Side-chain recognition in an antibody against a phage HNH domain protein

A protein surface that mixes carboxylates, amides and exposed backbone with small nonpolar patches poses a problem of balance: a partner must cover the nonpolar atoms while compensating the polar groups for the water they lose. An antibody Fv faced such a site, formed largely by two helices and a loop, on an HNHc domain containing protein from an uncultured Caudovirales phage.

The target sequence was: MTDKSDMIIKLRLEGKTYIEIQELTGASKGTISHHVGKGQKDKTRERRIRYRKDIKEHIRDVKECNPCVDCGKFFNYYVMQFDHLPQFEKKFNLARFHSHTLDLDIVNEEISKCDLVCANCHAERTHIRRIELEGNSDEIPDDELK

The starting antibody was: VH: QVQLQESGAEVMKPGASVKISCKATGYFFNLFYMEWMKQRPGGGLEYIGEINPQSGRTYYNEKFKGKATFTADTSSNTAYMQLSSLTSEDSAVYYCARRASSFLYWGQGTTLTVSS VL: DIELTQSPATLSVTPGDSVSLSCRASQSVNNNLHWYQQKSHEPPRLLIKYASLRASGIPSRFSGSGSGTDFTLSINSVETEDFGMYFCGQLTSRLLTFGGGTKLEIK

Structure prediction before any mutation:
Amino acid sequence: MTDKSDMIIKLRLEGKTYIEIQELTGASKGTISHHVGKGQKDKTRERRIRYRKDIKEHIRDVKECNPCVDCGKFFNYYVMQFDHLPQFEKKFNLARFHSHTLDLDIVNEEISKCDLVCANCHAERTHIRRIELEGNSDEIPDDELK
Amino acid sequence: QVQLQESGAEVMKPGASVKISCKATGYFFNLFYMEWMKQRPGGGLEYIGEINPQSGRTYYNEKFKGKATFTADTSSNTAYMQLSSLTSEDSAVYYCARRASSFLYWGQGTTLTVSS
Amino acid sequence: DIELTQSPATLSVTPGDSVSLSCRASQSVNNNLHWYQQKSHEPPRLLIKYASLRASGIPSRFSGSGSGTDFTLSINSVETEDFGMYFCGQLTSRLLTFGGGTKLEIK
Repeated sequence: MTDKSDMIIKLRLEGKTYIEIQELTGASKGTISHHVGKGQKDKTRERRIRYRKDIKEHIRDVKECNPCVDCGKFFNYYVMQFDHLPQFEKKFNLARFHSHTLDLDIVNEEISKCDLVCANCHAERTHIRRIELEGNSDEIPDDELK
Repeated sequence: QVQLQESGAEVMKPGASVKISCKATGYFFNLFYMEWMKQRPGGGLEYIGEINPQSGRTYYNEKFKGKATFTADTSSNTAYMQLSSLTSEDSAVYYCARRASSFLYWGQGTTLTVSS
Repeated sequence: DIELTQSPATLSVTPGDSVSLSCRASQSVNNNLHWYQQKSHEPPRLLIKYASLRASGIPSRFSGSGSGTDFTLSINSVETEDFGMYFCGQLTSRLLTFGGGTKLEIK
């Protein structure tokens, strides 16, 4: 087991070509093919499943081990939500991280752009931001009722 | 594995200030609050408060406002607690900790002795 | 804020005795109440999580019961290694709360 083998596999799953992987890792074409080439499909699939599982468990841990920033209470992972802060550029949706990356460091960078809030507090934040953009409106926009 | 290494024992005079450090390894430091506790000899555990290392946001138990000040350095993965205007009532073991879903990861403790 | 009140403050017993320690919460914490053992010069060690579930490696002589506001830690046939401090704690709020502790000491 090596860190290089995991890096090669993650880069390939992210869509990098063999040439790009060689440039990023220093690995030979033969080494790259050994890990991700034809005949390695079952192992690559198992590794992808494991990477996704590990990242999901990490995200749940972050959600359950930290309080809601607004109310200070702790909730199970399925109540807690990441609220991207407007001063940071959003790169991807954390709920669908696997469409963007299997690298935990990239996931953690995206998490760091967010406040962690419970669903109720997140809804309150969303409403306040809409009022500030539209001025003082009594009408509730339809997308807030969904 | 999660590890929290606190700075060594301190002996201080009344009226001084002390800064206790807590270096974290084995997890992503900026993504989890750091907790601080006080335990006097033979006594129970008192919660002092917490810091979010990413944002710098702090929460202090009312009893410790003005006594404790938290900071964090995400470049060194180290949290700090400063205790000011020390008195003999501040003599205690101080723990840093990180929450898990059902328990805490504890530092080894820093013994502070304030001698008159 | 949630307050945890432990009783008694001290239990003096002989090895082989069975004891029960009480923890009362000022408001319901459901089953989110955990028990810790602390020996001299050591951080607390998790004994019971979620009121009744033994942590990994904890002997079966330790058991927990209760829910809501009233909780009990029981030790059947106390062994010499069991003497020390016992705390209840809850982690469901921003303010972490521990009971004042029960000292289990040799008679």

All structures and outcomes here were computed, and none was measured in an assay. Each trial made one replacement in the best design so far, the incumbent. Antibody residues are marked heavy or light and numbered sequentially along each chain; unmarked residues belong to the target.

The first trial put tyrosine in place of light Arg94, which lay against Pro67 and hydrogen-bonded to the backbone of Cys68. The prediction amounted to a large loss for binding, and the starting design was kept. The variant could not be placed reliably on the target. A rigid phenol may have been unable to follow the target's loop as the flexible arginine did.

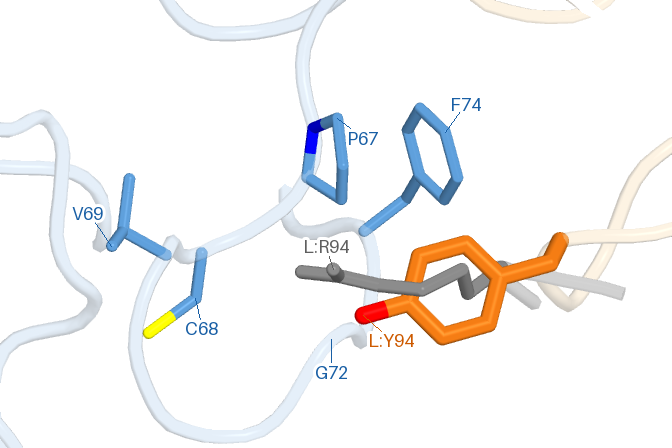
Tyrosine (orange) in place of light Arg94 (gray), with target Pro67, Cys68, Val69, Gly72 and Phe74 in blue. Here and below, any dashes link polar atoms that lie close in one sampled model; only those that persist from model to model count as bonds in the text.

Next came valine in place of light Ser93, which only grazed Phe74. Against the incumbent, this was predicted to make a poorer binder, and serine stayed. Valine brushed Gly72 and Phe74, but heavy Arg98 lost its salt bridge to Asp61, heavy Tyr33 its packing against Asn66, and light Arg94 its contact with Pro67. The branched side chain may have shifted how the whole antibody sat.

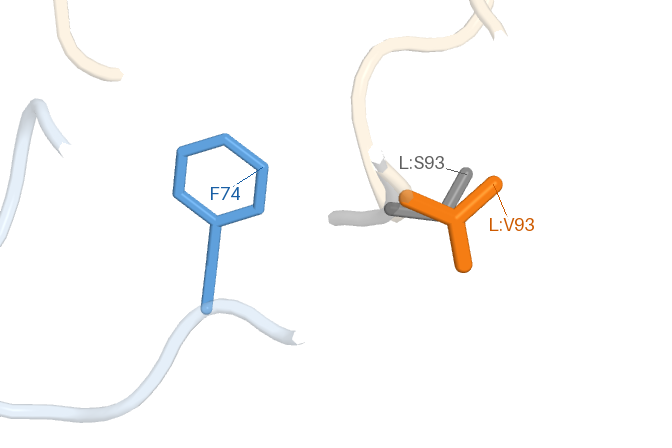
Valine in place of light Ser93, beside target Phe74.

The third trial put tyrosine in place of heavy Phe32, whose ring, in the first heavy-chain binding loop, rested on Asp61, Val62 and Cys65. The computed verdict was improved binding, and the variant became the incumbent. Tyrosine still covered Val62 and Cys65 and now hydrogen-bonded to Asp61, although light Arg94 slipped off Pro67. The added hydroxyl probably helped by giving the carboxylate a polar partner while preserving the ring.

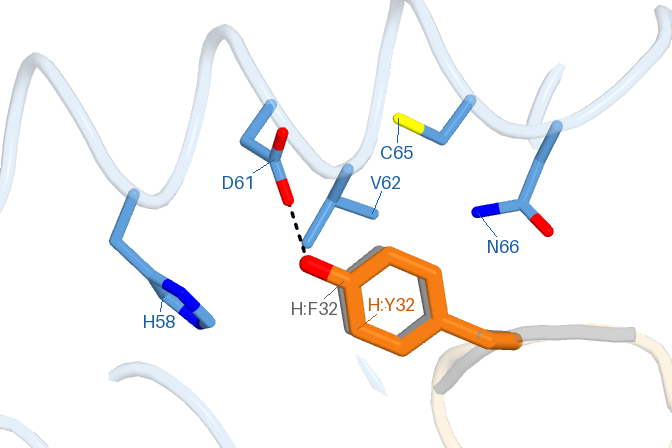
Tyrosine in place of heavy Phe32, with target Asp61, Val62 and Cys65.

Valine was then tried in place of heavy Phe28, which lay across His58, Leu104 and Asn108 on the helices. As modelled, this was a non-event for binding, and phenylalanine was retained. Valine made only glancing contact with Asn108, which suggested that the ring's broad packing contributed less than its extent implied.

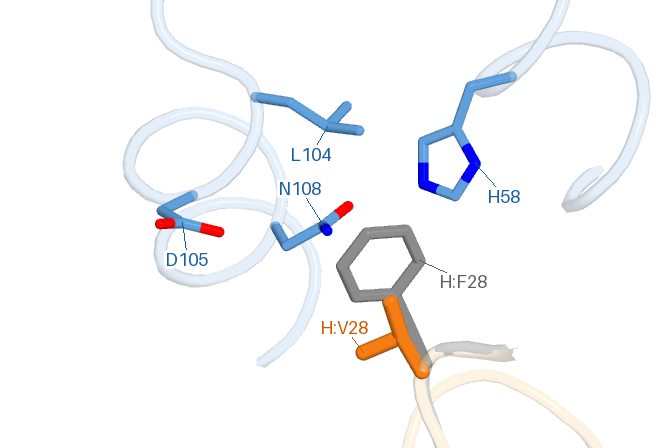
Valine in place of heavy Phe28, with target His58, Leu104 and Asn108.

The fifth trial put threonine in place of light Arg94, which in this incumbent shared a backbone-to-backbone hydrogen bond with Gly72. The antibody was predicted to be a far poorer binder, so arginine remained. No dependable binding arrangement emerged. Threonine could in principle make the same backbone bond, so arginine's side chain probably mattered too, through its reach, charge or influence on loop shape.

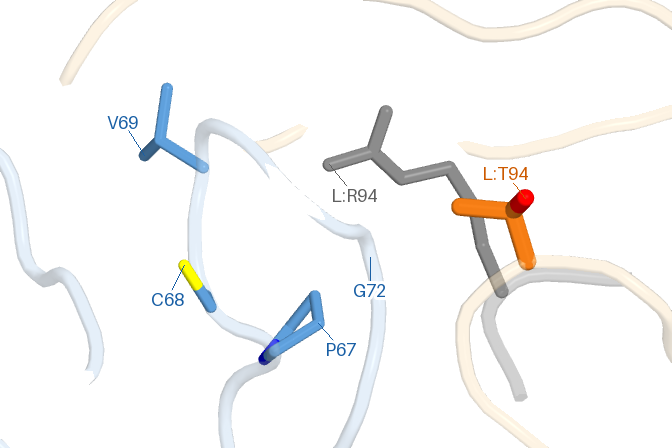
Threonine in place of light Arg94, laid onto the earlier pose near target Pro67, Cys68, Val69 and Gly72.

Glycine in place of heavy Tyr32 removed the side chain that bonded to Asp61 and covered Val62 and Cys65. The verdict on predicted binding was a severe worsening, and tyrosine was kept. The modelled complex was too uncertain to interpret. Losing ring and hydroxyl together presumably left a gap, and glycine may also have loosened the loop.

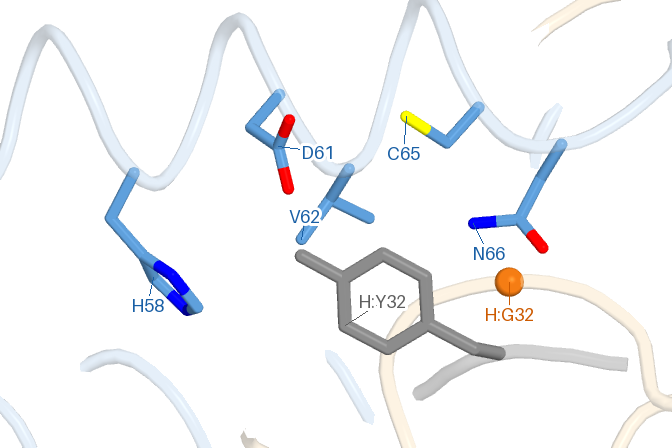
Glycine in place of heavy Tyr32, laid onto the earlier pose near target Asp61, Val62 and Cys65.

In the second heavy-chain loop, threonine was tried in place of heavy Gln54, which leaned on Ser112. The calculation pointed to a loss for binding, and the incumbent stood. Threonine found no consistent contact with the target, probably because it was too short to reach the helix.

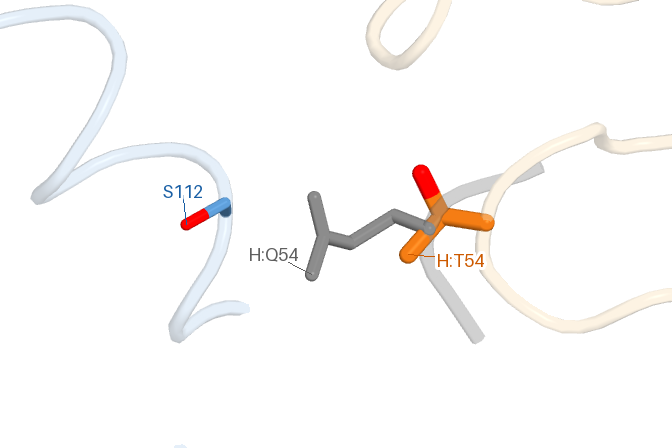
Threonine in place of heavy Gln54, near target Ser112.

Serine in place of heavy Gln54 altered the same contact with Ser112. Against the incumbent, it was expected to leave a poorer binder and was set aside. Serine also lacked a lasting contact. Because it is unbranched, insufficient length explained the two results better than threonine's branching did.

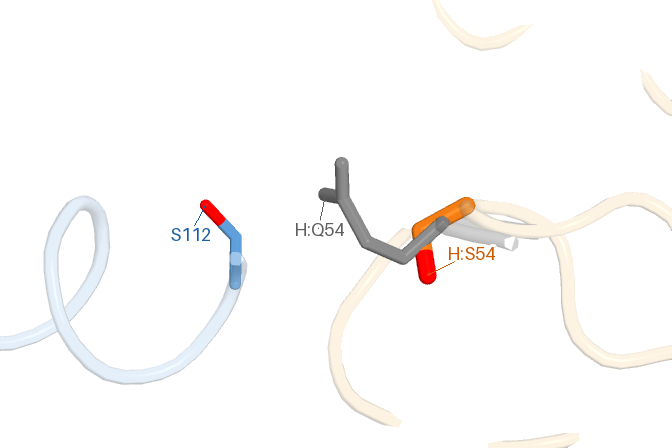
Serine in place of heavy Gln54, near target Ser112.

The ninth trial put alanine in place of light Leu91, a residue of the third light-chain loop that scarcely met Phe74. The computed verdict was greatly worsened binding, and leucine stayed. Alanine touched Phe74 just as faintly, so the target contacts did not explain the result. Leucine may have supported the antibody's own loops.

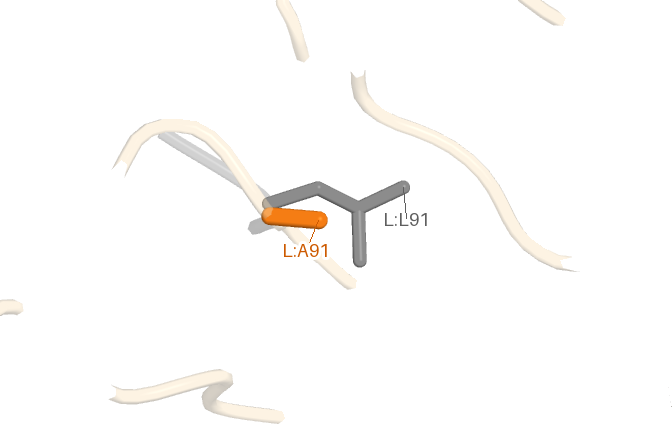
Alanine in place of light Leu91, with no target residue close enough to be drawn.

Glutamine was next put in place of heavy Phe28, the ring spanning His58, Leu104 and Asn108. This came out as a large predicted loss for binding and was not carried forward. Glutamine packed against Asn108 alone. Since valine had given up more contact without penalty, the likelier cost was a polar amide in a position suited to hydrocarbon.

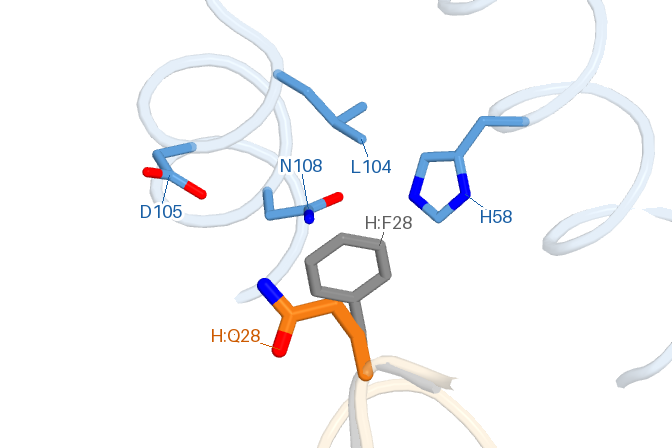
Glutamine in place of heavy Phe28, with target His58, Leu104 and Asn108.

The eleventh trial put tryptophan in place of heavy Tyr33, which rested on Pro67 and hydrogen-bonded through its backbone to Asn66. The variant was predicted to be a better binder than the incumbent and succeeded it. Tryptophan kept both interactions and also packed against Asn66, while heavy Arg57 gained contact with Val69. The broader indole probably covered this stretch of the target's loop more fully.

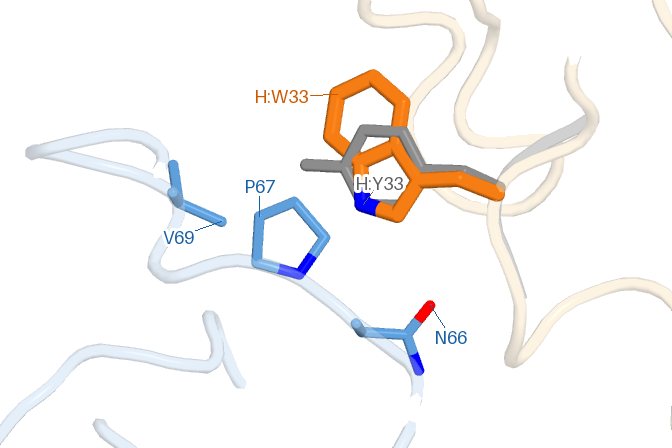
Tryptophan in place of heavy Tyr33, with target Asn66, Pro67 and Val69.

Glutamine was then tried in place of heavy Tyr32, which now both bonded to and lay against Asp61 while covering Val62 and Cys65. Predicted binding was judged much worse, and tyrosine remained. The variant had no trustworthy placement on the target. Glutamine can donate a hydrogen bond, so that ability alone seemed insufficient; taken with the phenylalanine and glycine results, this pointed to the ring as the foundation and the hydroxyl as a refinement.

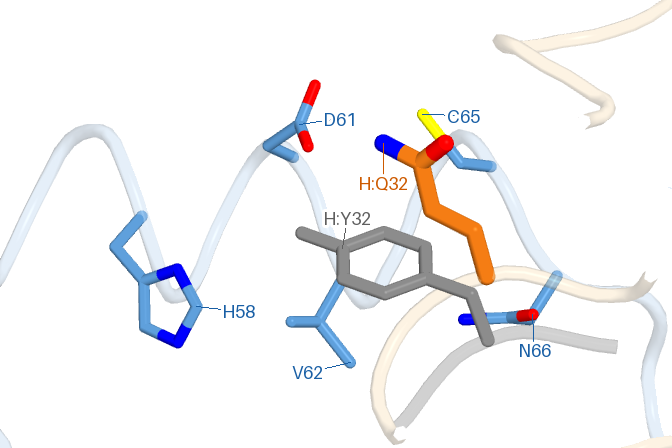
Glutamine in place of heavy Tyr32, laid onto the earlier pose near target Asp61, Val62 and Cys65.

The thirteenth trial, now with heavy Trp33 present, again put valine in place of heavy Phe28, which still contacted His58, Leu104 and Asn108. By the prediction it made little difference to binding, and the incumbent was unchanged. Valine skimmed His58 and Asn108, and heavy Tyr32 lost its packing against Asp61. A smaller nonpolar side chain again appeared adequate.

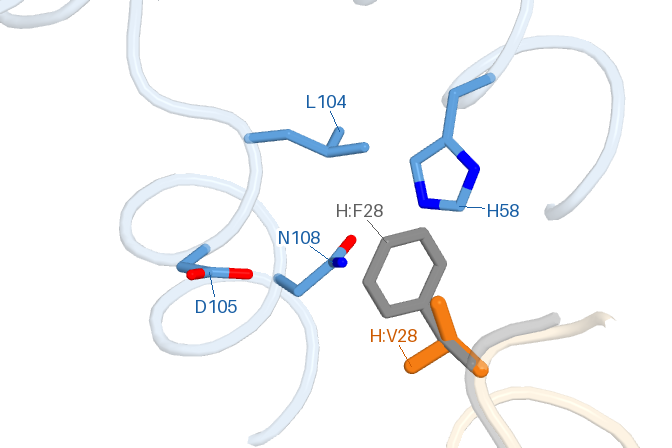
Valine in place of heavy Phe28, with target His58, Leu104, Asp105 and Asn108.

In the third heavy-chain loop, glycine was put in place of heavy Ala100, which only just reached Cys65. Against the incumbent, the binder was predicted to be essentially unchanged, and alanine was kept. Glycine made the same marginal contact, suggesting that the methyl group did little at the interface.

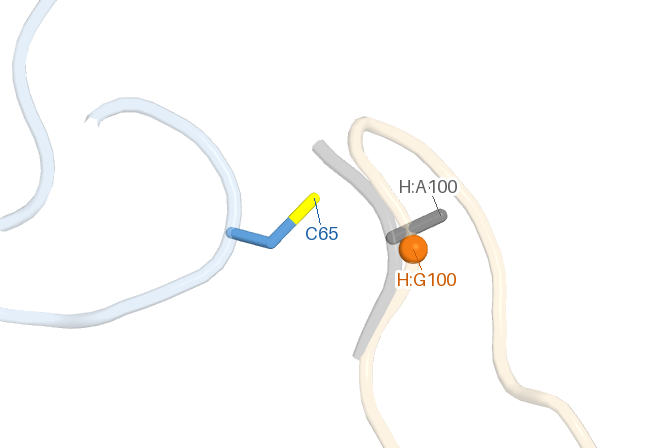
Glycine in place of heavy Ala100, beside target Cys65.

Histidine followed in place of heavy Gln54, the neighbour of Ser112. The modelled verdict was worsened binding, and glutamine stayed. Histidine packed against Ser112 and added a hydrogen bond to its backbone, but heavy Tyr32 no longer packed against Asp61. That loss had been harmless with valine at heavy position 28, so the contacts gave no clear explanation. Glutamine's flexibility may have mattered as well as its reach.

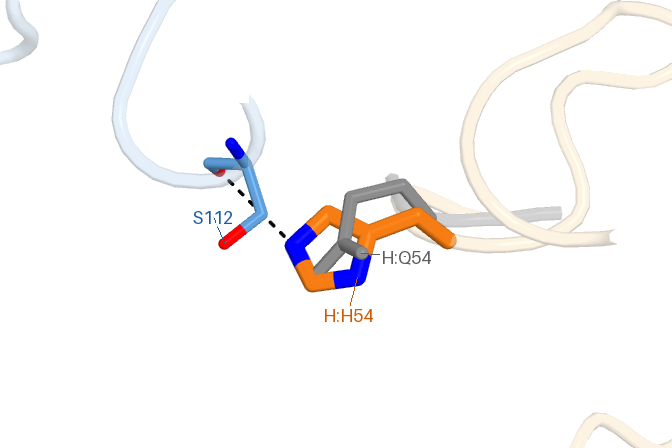
Histidine in place of heavy Gln54, beside target Ser112.

The sixteenth trial put histidine in place of heavy Arg99, which lay against Phe74. The prediction was a gain for binding, and the replacement was adopted. Histidine contacted both Cys65 and Phe74, and light Ser93 came to rest on Lys73. A compact ring probably fitted between the cysteine and the phenylalanine better than a long, charged chain.

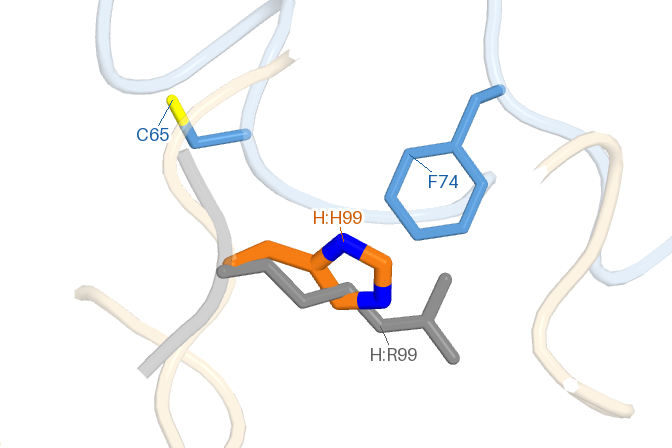
Histidine in place of heavy Arg99, with target Cys65 and Phe74.

The best design overall thus carried heavy Tyr32, heavy Trp33 and heavy His99. Its interface was modelled with confidence, and it was predicted to bind far better than the starting antibody.

Its sequence was: VH: QVQLQESGAEVMKPGASVKISCKATGYFFNLYWMEWMKQRPGGGLEYIGEINPQSGRTYYNEKFKGKATFTADTSSNTAYMQLSSLTSEDSAVYYCARHASSFLYWGQGTTLTVSS VL: DIELTQSPATLSVTPGDSVSLSCRASQSVNNNLHWYQQKSHEPPRLLIKYASLRASGIPSRFSGSGSGTDFTLSINSVETEDFGMYFCGQLTSRLLTFGGGTKLEIK

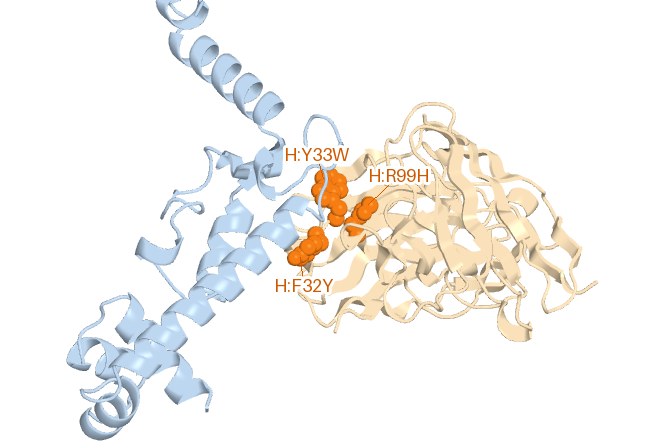
The whole final complex, with the target pale blue, the antibody pale orange and the side chains that differ from the start as orange spheres.

For this target, the predictions favored rings gathered around Cys65: tyrosine at heavy position 32 to cover Val62 and bond to Asp61, tryptophan at heavy 33 over Asn66 and Pro67, and histidine at heavy 99 against Phe74. Around that core they favored keeping arginine at light 94 along the loop from Pro67 to Gly72, glutamine at heavy 54 to reach Ser112, and leucine and serine at light 91 and 93. Heavy 28 accepted either nonpolar residue examined, and heavy 100 either alanine or glycine. The backbone bond from heavy Leu31 to Asn66 and the salt bridge from heavy Arg98 to Asp61 were also part of the final interface, though neither residue was varied.

The predictions disfavored removing the ring at heavy 32, a polar amide at heavy 28, shorter side chains or histidine at heavy 54, and every replacement tried in the third light-chain loop, even where the original residue hardly touched the target.